The target is a bacterial GIY-YIG domain-containing protein, and the sequence here may be just one domain of it. Its site spans a helix bearing both charged and nonpolar side chains, the neighbouring strands and a few loop residues.

Target sequence: MHYYVYILKCKDGTLYTGWTNDLEARLTAHREGRGAKYTRGRRPLELVYTEELPSKSEAAKREYQIKRMARRQKELLIDS

Starting minibinder, 79 residues: DFSGLRDIVEHYAGHPKTEKQARTLIRILQSKVRKLENTKSPRGKRIRAAAIALIAALRKDPLSEEVKKRIQALARLAQ

Predicted structure:
């Protein structure tokens, strides 16, 4: 079982962070408007960051860390 | 329903930049190949075959032109 943290760039230019154990299914859900309330009204979405983590706990922890980053920090992470 | 796969493949556009990224892409593709094992859809069969070929190319040389071509081909099939 593999875990991922990801960042989506929304239509309005804002960034959405999530984690999942099935990246393809989660991205499909976002495109269909079933992924999250935040992204539903902000489609189309672009996948701009992925990171593989060894566990659910590490993925959730990493998601939390990224959500707390200022925009400029997230942009540095995306470009790294 | 392959929009999620398209997003992933396009994110890795050109080819994976590191061995770690290549291994991550292989794992995602392997999961897709397993999910499509008994597909009856002609499109699903083409995607499965393209994913198998991309895995093989990634294992041989993840920075090759073959990998780049196969990423592009799979993205077109998944749109």
């Amino acid at each position: 079982m593999h875990y991922y943290v990801y960042i989506l760039k929304c239509k309005d230019g804002t960034l959405y962070t999530g984690w999942t154990n099935d990246l393809e299914a989660r991205l499909t859900a976002h495109r269909e408007g079933r992924g999250a309330k935040y992204t539903r009204g902000r489609r189309p979405l672009e996948l701009v960051y992925t990171e593989e983590l060894p566990s659910k706990s590490e993925a959730a922890k990493r998601e939390y860390q990224i959500k707390r980053m200022a925009r400029r920090q997230k942009e540095l992470l995306i470009d790294s | 329903d392959f929009s999620g796969l398209r997003d992933i493949v396009e994110h890795y556009a050109g080819h994976p930049k590191t061995e770690k990224q290549a291994r991550t892409l292989i794992r995602i593709l392997q999961s897709k190949v397993r999910k499509l094992e008994n597909t009856k859809s002609p499109r699903g069969k083409r995607i499965r075959a393209a994913a198998i070929a991309l895995i093989a190319a990634l294992r041989k040389d993840p920075l090759s032109e073959e990998v780049k071509k196969r990423i592009q081909a799979l993205a077109r099939l998944a749109q």

All structures and binding outcomes here come from computation, not experiment.

## Variant 1

Problem: On binder helix 2, R27 rests against target H2 and forms a salt bridge with target E52. What does changing R to M at position 27 do?

Solution: The variant ranks far lower, with no reliable bound arrangement. Methionine is long but lacks a polar tip, which this spot may need.

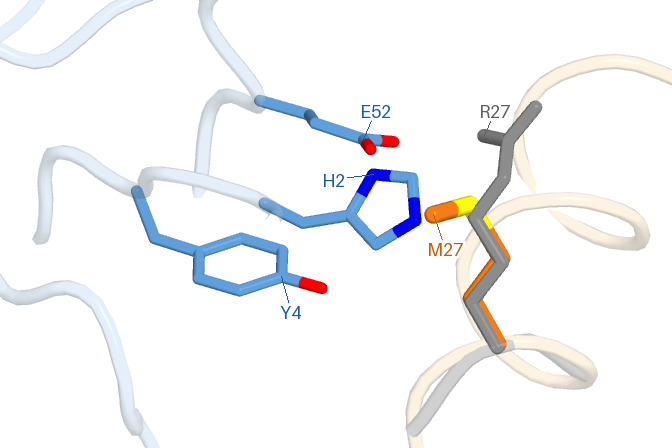
R to M at position 27, overlaid on the earlier pose, with the old side chain gray, the new one orange and target H2, Y4 and E52 blue. Each close-up shows one of several predicted models, with close polar atoms joined by dashes; a bond that most other predictions lack is treated as absent in the text.

## Variant 2

Problem: What if the same arginine, beside target H2 and E52, instead changes from R to Y at position 27?

Solution: Predicted binding is about unchanged, so the start remains the best design so far. Tyrosine keeps the contact with target H2 without the salt bridge, suggesting that a ring with a polar tip can stand in for the charge.

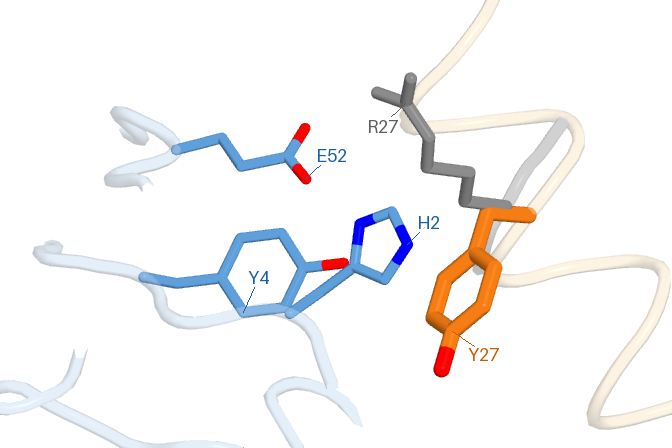
R to Y at position 27, with target H2, Y4 and E52.

## Variant 3

Problem: K32, on binder helix 2, lies against target E24 and pairs with its charge. How does K to R at position 32 fare?

Solution: It ranks higher and is carried forward. Arginine keeps the salt bridge, though not the packing. Its broader charged group may meet the carboxylate at a better angle.

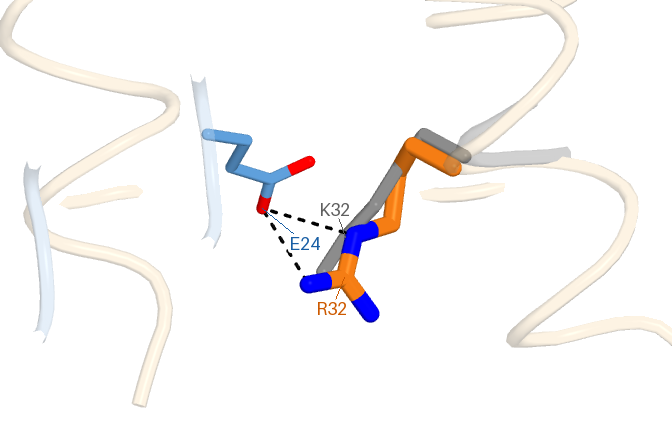
K to R at position 32, with target E24.

## Variant 4

Problem: Binder R27 contacts target H2 and E52, and binder R32 pairs with target E24. The binder's L63 (loop) and Q72 (helix 4) make no lasting contact. What follows from R to S at position 27, R to A at 32, L to G at 63 and Q to E at 72?

Solution: Predicted binding is reduced. Serine hydrogen-bonds to target H2 and Y4, while the other new residues have no stable partner. Losing both arginine salt bridges probably outweighs new bonds here and elsewhere.

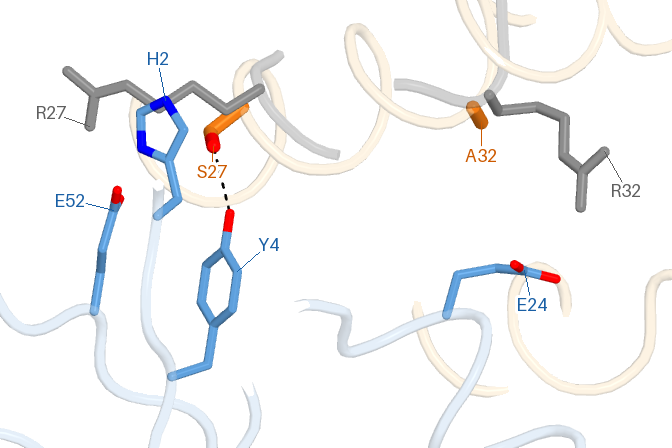
R to S at position 27 and R to A at 32, with target H2, Y4, E24 and E52.

## Variant 5

Problem: On binder helix 1, L5 touches target E24, D7 pairs with target R31, and H11 lies on target L47, V48 and Y49, hydrogen-bonding to the L47 backbone. What comes of L to H at position 5, D to W at 7 and H to I at 11?

Solution: The variant ranks far lower and cannot be placed with confidence. Three contact points change together, so none can be singled out.

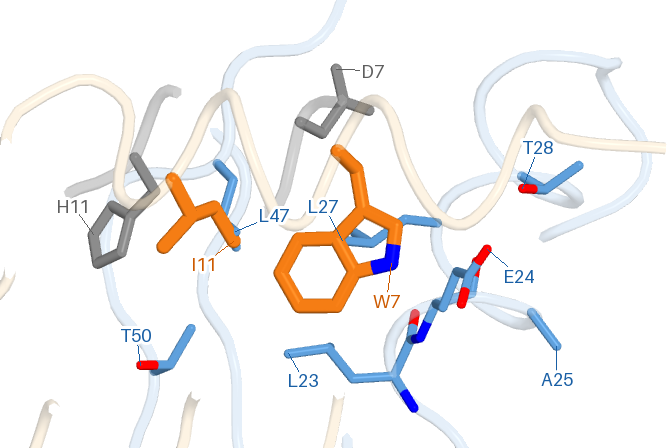
H to I at position 11 and D to W at 7, overlaid on the earlier pose, with target residues including E24, L27 and L47.

## Variant 6

Problem: Binder H11 both covers a target strand and bonds to its backbone. What is the effect of H to N at position 11 alone?

Solution: Predicted binding is greatly reduced, and no convincing complex emerges. Asparagine can also hydrogen-bond, so histidine's reach and ring shape probably matter.

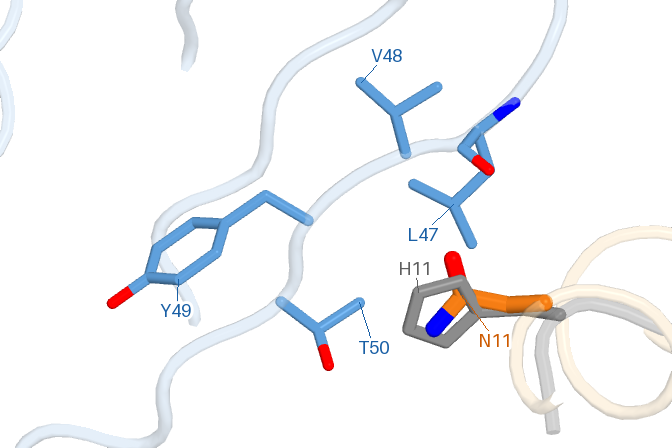
H to N at position 11, with target L47, V48, Y49 and T50.

## Variant 7

Problem: Binder L5 touches target E24, its helix 1 neighbour R6 sits near the like-charged target R31, and binder R27 meets target H2 and E52. What happens with L to Y at position 5, R to M at 6 and R to A at 27?

Solution: The variant is predicted to bind far more weakly, and it docks differently. Tyrosine still touches target E24, methionine has no lasting contact, and alanine lies on target T50. Losing the long arginine may contribute to the shift.

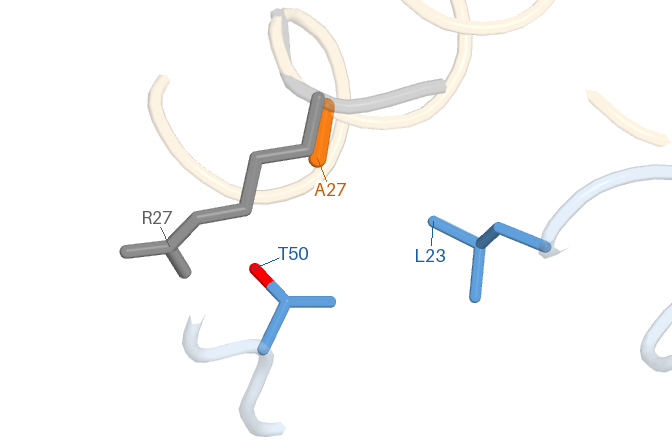
R to A at position 27, with the old binder overlaid on the new pose beside target L23 and T50.

## Variant 8

Problem: The binder's loop residue D1 touches target T28 near the like-charged E32, and Y12 on its first helix grazes target T50. Binder G14 (helix 1) and A78 (helix 4) have no stable partners. How do D to S at position 1, Y to F at 12, G to K at 14 and A to L at 78 fare?

Solution: Predicted binding is improved, and all four changes are kept. Phenylalanine settles against target T50, lysine forms a salt bridge with target E46, serine only brushes the target, and leucine makes no lasting contact. The added packing and charge pair are plausible causes, though neither is tested alone.

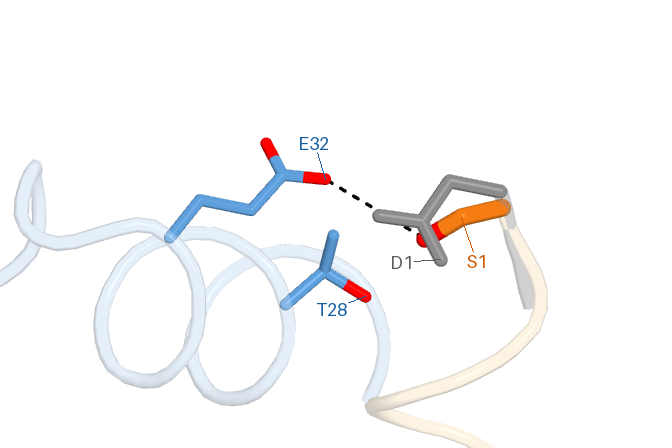
D to S at position 1, with target T28 and E32.

## Variant 9

Problem: Binder L5 leans on target E24. What does L to E at position 5 do?

Solution: The variant ranks far lower, without a dependable docking arrangement. Leucine can lie along the nonpolar stem of the target glutamate, whereas a second glutamate probably repels it.

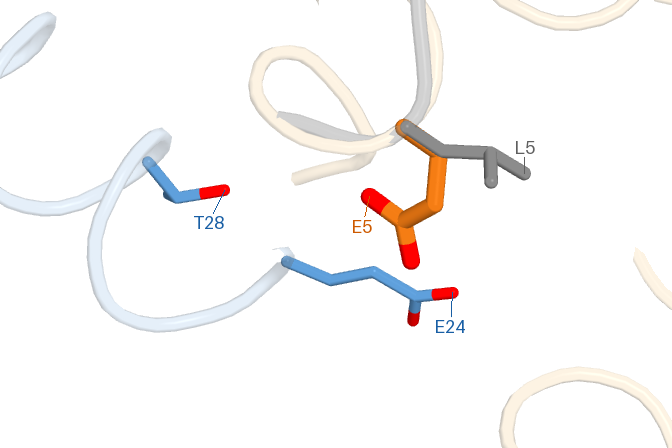
L to E at position 5, with target E24 and T28.

## Variant 10

Problem: G4, on binder helix 1, makes a backbone hydrogen bond to target T28. What follows from G to D at position 4?

Solution: Predicted binding is sharply reduced, and the binder's placement becomes uncertain. Glycine likely lets the two helices approach closely, leaving little room for a charged side chain.

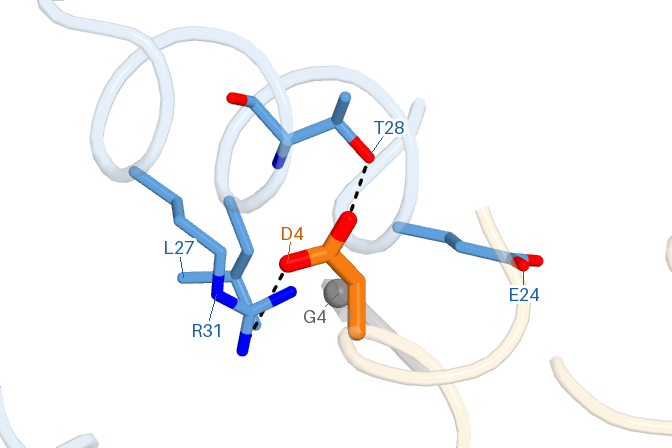
G to D at position 4, with target E24, L27, T28 and R31.

## Variant 11

Problem: In the binder's loops, S1 skims target E24, T28 and E32, while P16 and K17 make no consistent contact. What comes of S to D at position 1, P to L at 16 and K to R at 17?

Solution: This variant is predicted to bind more tightly and becomes the best design so far. Arginine hydrogen-bonds to the backbone of target D79, leucine finds no partner, and aspartate again sits near target E32. Binder S3 gains a hydrogen bond to target T28, while binder T24 loses one to target E52. The new bonds may outweigh that loss and the like-charge pairing.

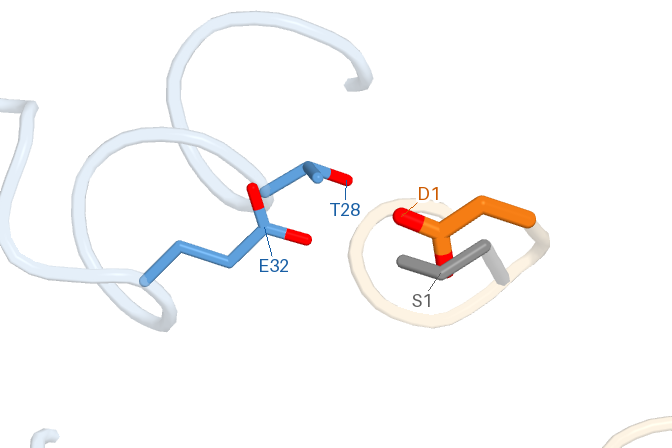
S to D at position 1, with target T28 and E32.

## Variant 12

Problem: I8, on binder helix 1, nestles against target L23, E24 and L27. Binder F12 touches target T50, and binder R27 meets target H2 and E52. What happens with I to Y at position 8, F to Y at 12 and R to N at 27?

Solution: The variant ranks far lower, with no trustworthy pose. Earlier designs accommodate tyrosine at 12, so crowding at 8 or lost reach at 27 seems the likelier cause.

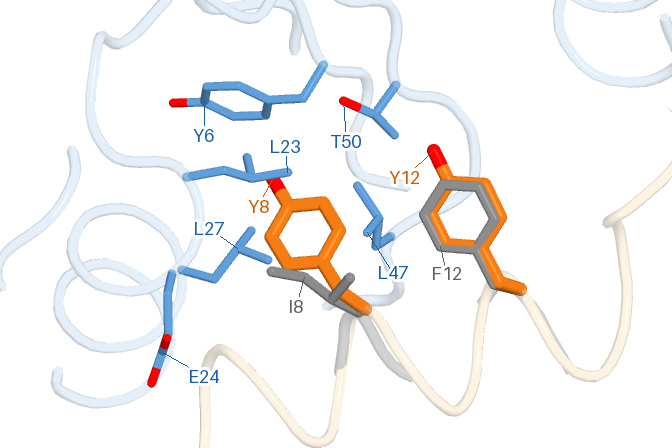
I to Y at position 8 and F to Y at 12, overlaid on the earlier pose, with target residues including L23, L27 and T50.

## Variant 13

Problem: Binder L5 touches target E24, binder H11 engages target L47 and V48, and binder F12 rests on target T50. How do L to H at position 5, H to M at 11 and F to Q at 12 fare?

Solution: Predicted binding is much reduced, and no reliable complex is modelled. Methionine cannot replace histidine's side-chain hydrogen bond, and two nonpolar contacts turn polar. Any of these may contribute.

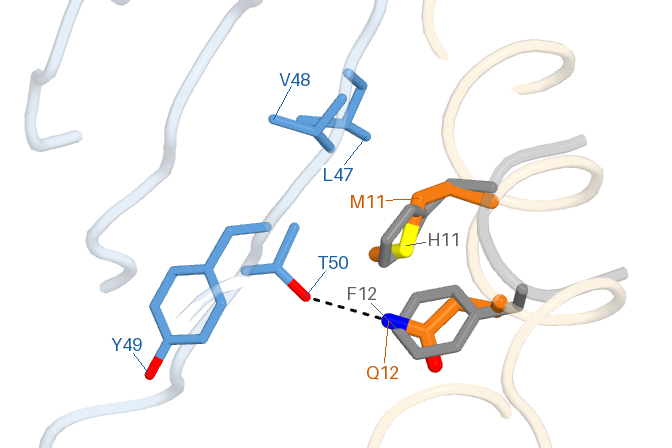
H to M at position 11 and F to Q at 12, with target L47, V48, Y49 and T50.

## Variant 14

Problem: Binder D7 and R32 pair with target R31 and E24, respectively. Binder H11 engages target L47 and V48, and Q21 on binder helix 2 grazes target S80. What follows from D to E at position 7, H to W at 11, Q to N at 21 and R to Y at 32?

Solution: The variant ranks far lower. Glutamate keeps the salt bridge and reaches target L47, tryptophan covers target L47 through T50, tyrosine hydrogen-bonds to target E24, and asparagine has no stable contact. However, binder S3 and G4 lose their bonds to target T28, and binder L5 leaves target E24. The larger side chains may lever the start of helix 1 out of place.

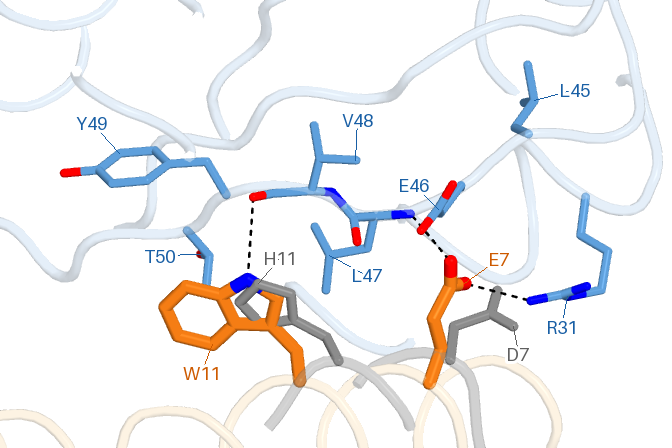
H to W at position 11 and D to E at 7, with target R31 and L45 through T50.

## Variant 15

Problem: Binder D1 sits near target E32, the binder's loop residue H15 has no regular partner, and I28 on binder helix 2 touches target Y4. What comes of D to S at position 1, H to R at 15 and I to L at 28?

Solution: Predicted binding is essentially unchanged, and the changes are not kept. Arginine pairs with target D79 and bonds to the target I78 backbone, leucine touches target Y4 and L23, and serine makes only glancing contact. Binder S3, F12 and R17 lose contacts, so gains and losses may cancel.

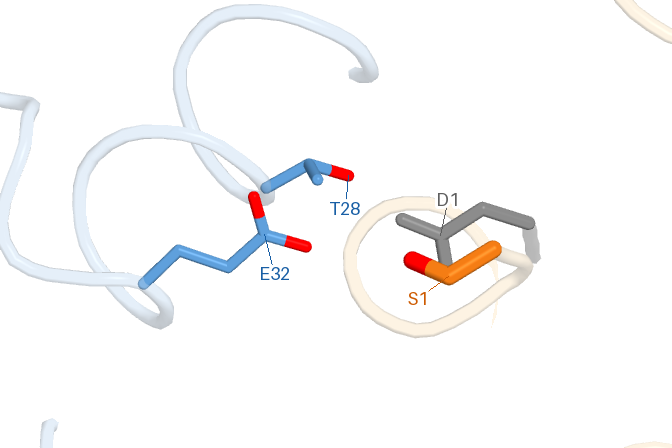
D to S at position 1, with target T28 and E32.

## Variant 16

Problem: Binder R27 lies against target H2 and E52, forming a salt bridge with the latter. What does R to F at position 27 do?

Solution: The variant is predicted to bind more weakly. Phenylalanine keeps only target H2, and binder H11 and R17 lose their bonds to the target backbone. Tyrosine's tolerance in an earlier design suggests that a polar tip helps here.

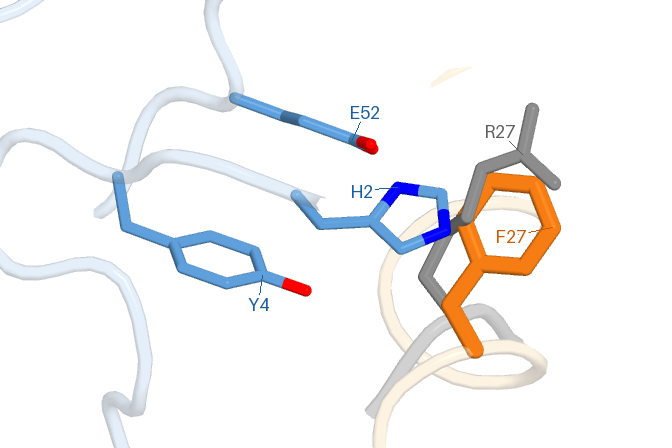
R to F at position 27, with target H2, Y4 and E52.

## Variant 17

Problem: On binder helix 1, S3 and G4 both hydrogen-bond to target T28, while binder R27 meets target H2 and E52. What happens with S to L at position 3, G to N at 4 and R to Y at 27?

Solution: The variant ranks far lower, with no clear bound position. Since tyrosine alone is tolerated in variant 2, the likelier causes are crowding at position 4 and loss of serine's hydroxyl.

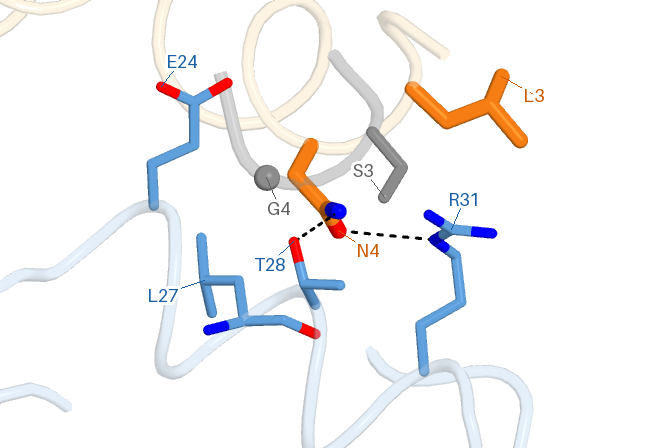
G to N at position 4 and S to L at 3, with target E24, L27, T28 and R31.

## What this target wants

Variant 11 is the best overall and ranks far higher than the start. It carries Y to F at position 12, G to K at 14, P to L at 16, K to R at 17 and 32, and A to L at 78.

Its sequence: DFSGLRDIVEHFAKHLRTEKQARTLIRILQSRVRKLENTKSPRGKRIRAAAIALIAALRKDPLSEEVKKRIQALARLLQ

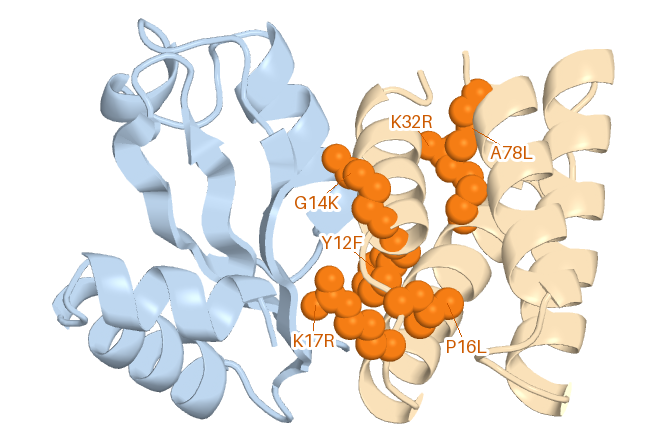
The whole final complex, with the target pale blue, the binder pale orange and side chains that differ from the start as orange spheres.

The predictions favor a close-fitting binder helix 1, with glycine at 4 beside target T28, leucine at 5 on target E24 and histidine at 11 against target L47 and V48. Single changes support each of these. Less directly, they favor isoleucine at 8 against target L23 and L27, phenylalanine at 12 on target T50, serine at 3 and an acid at 7 for target R31.

Around this core, the predictions favor positive side chains facing target acids: arginine at 32 for E24, arginine at 27 for E52 (with tyrosine tolerated), and possibly lysine at 14 for E46 and arginine at 17 for the D79 backbone. Binder K20 and K35 also pair with target E51 and D22, but are never varied.

The predictions disfavor acids at binder positions 4 and 5, replacing histidine at 11, nonpolar side chains at 27, and probably added bulk that displaces helix 1.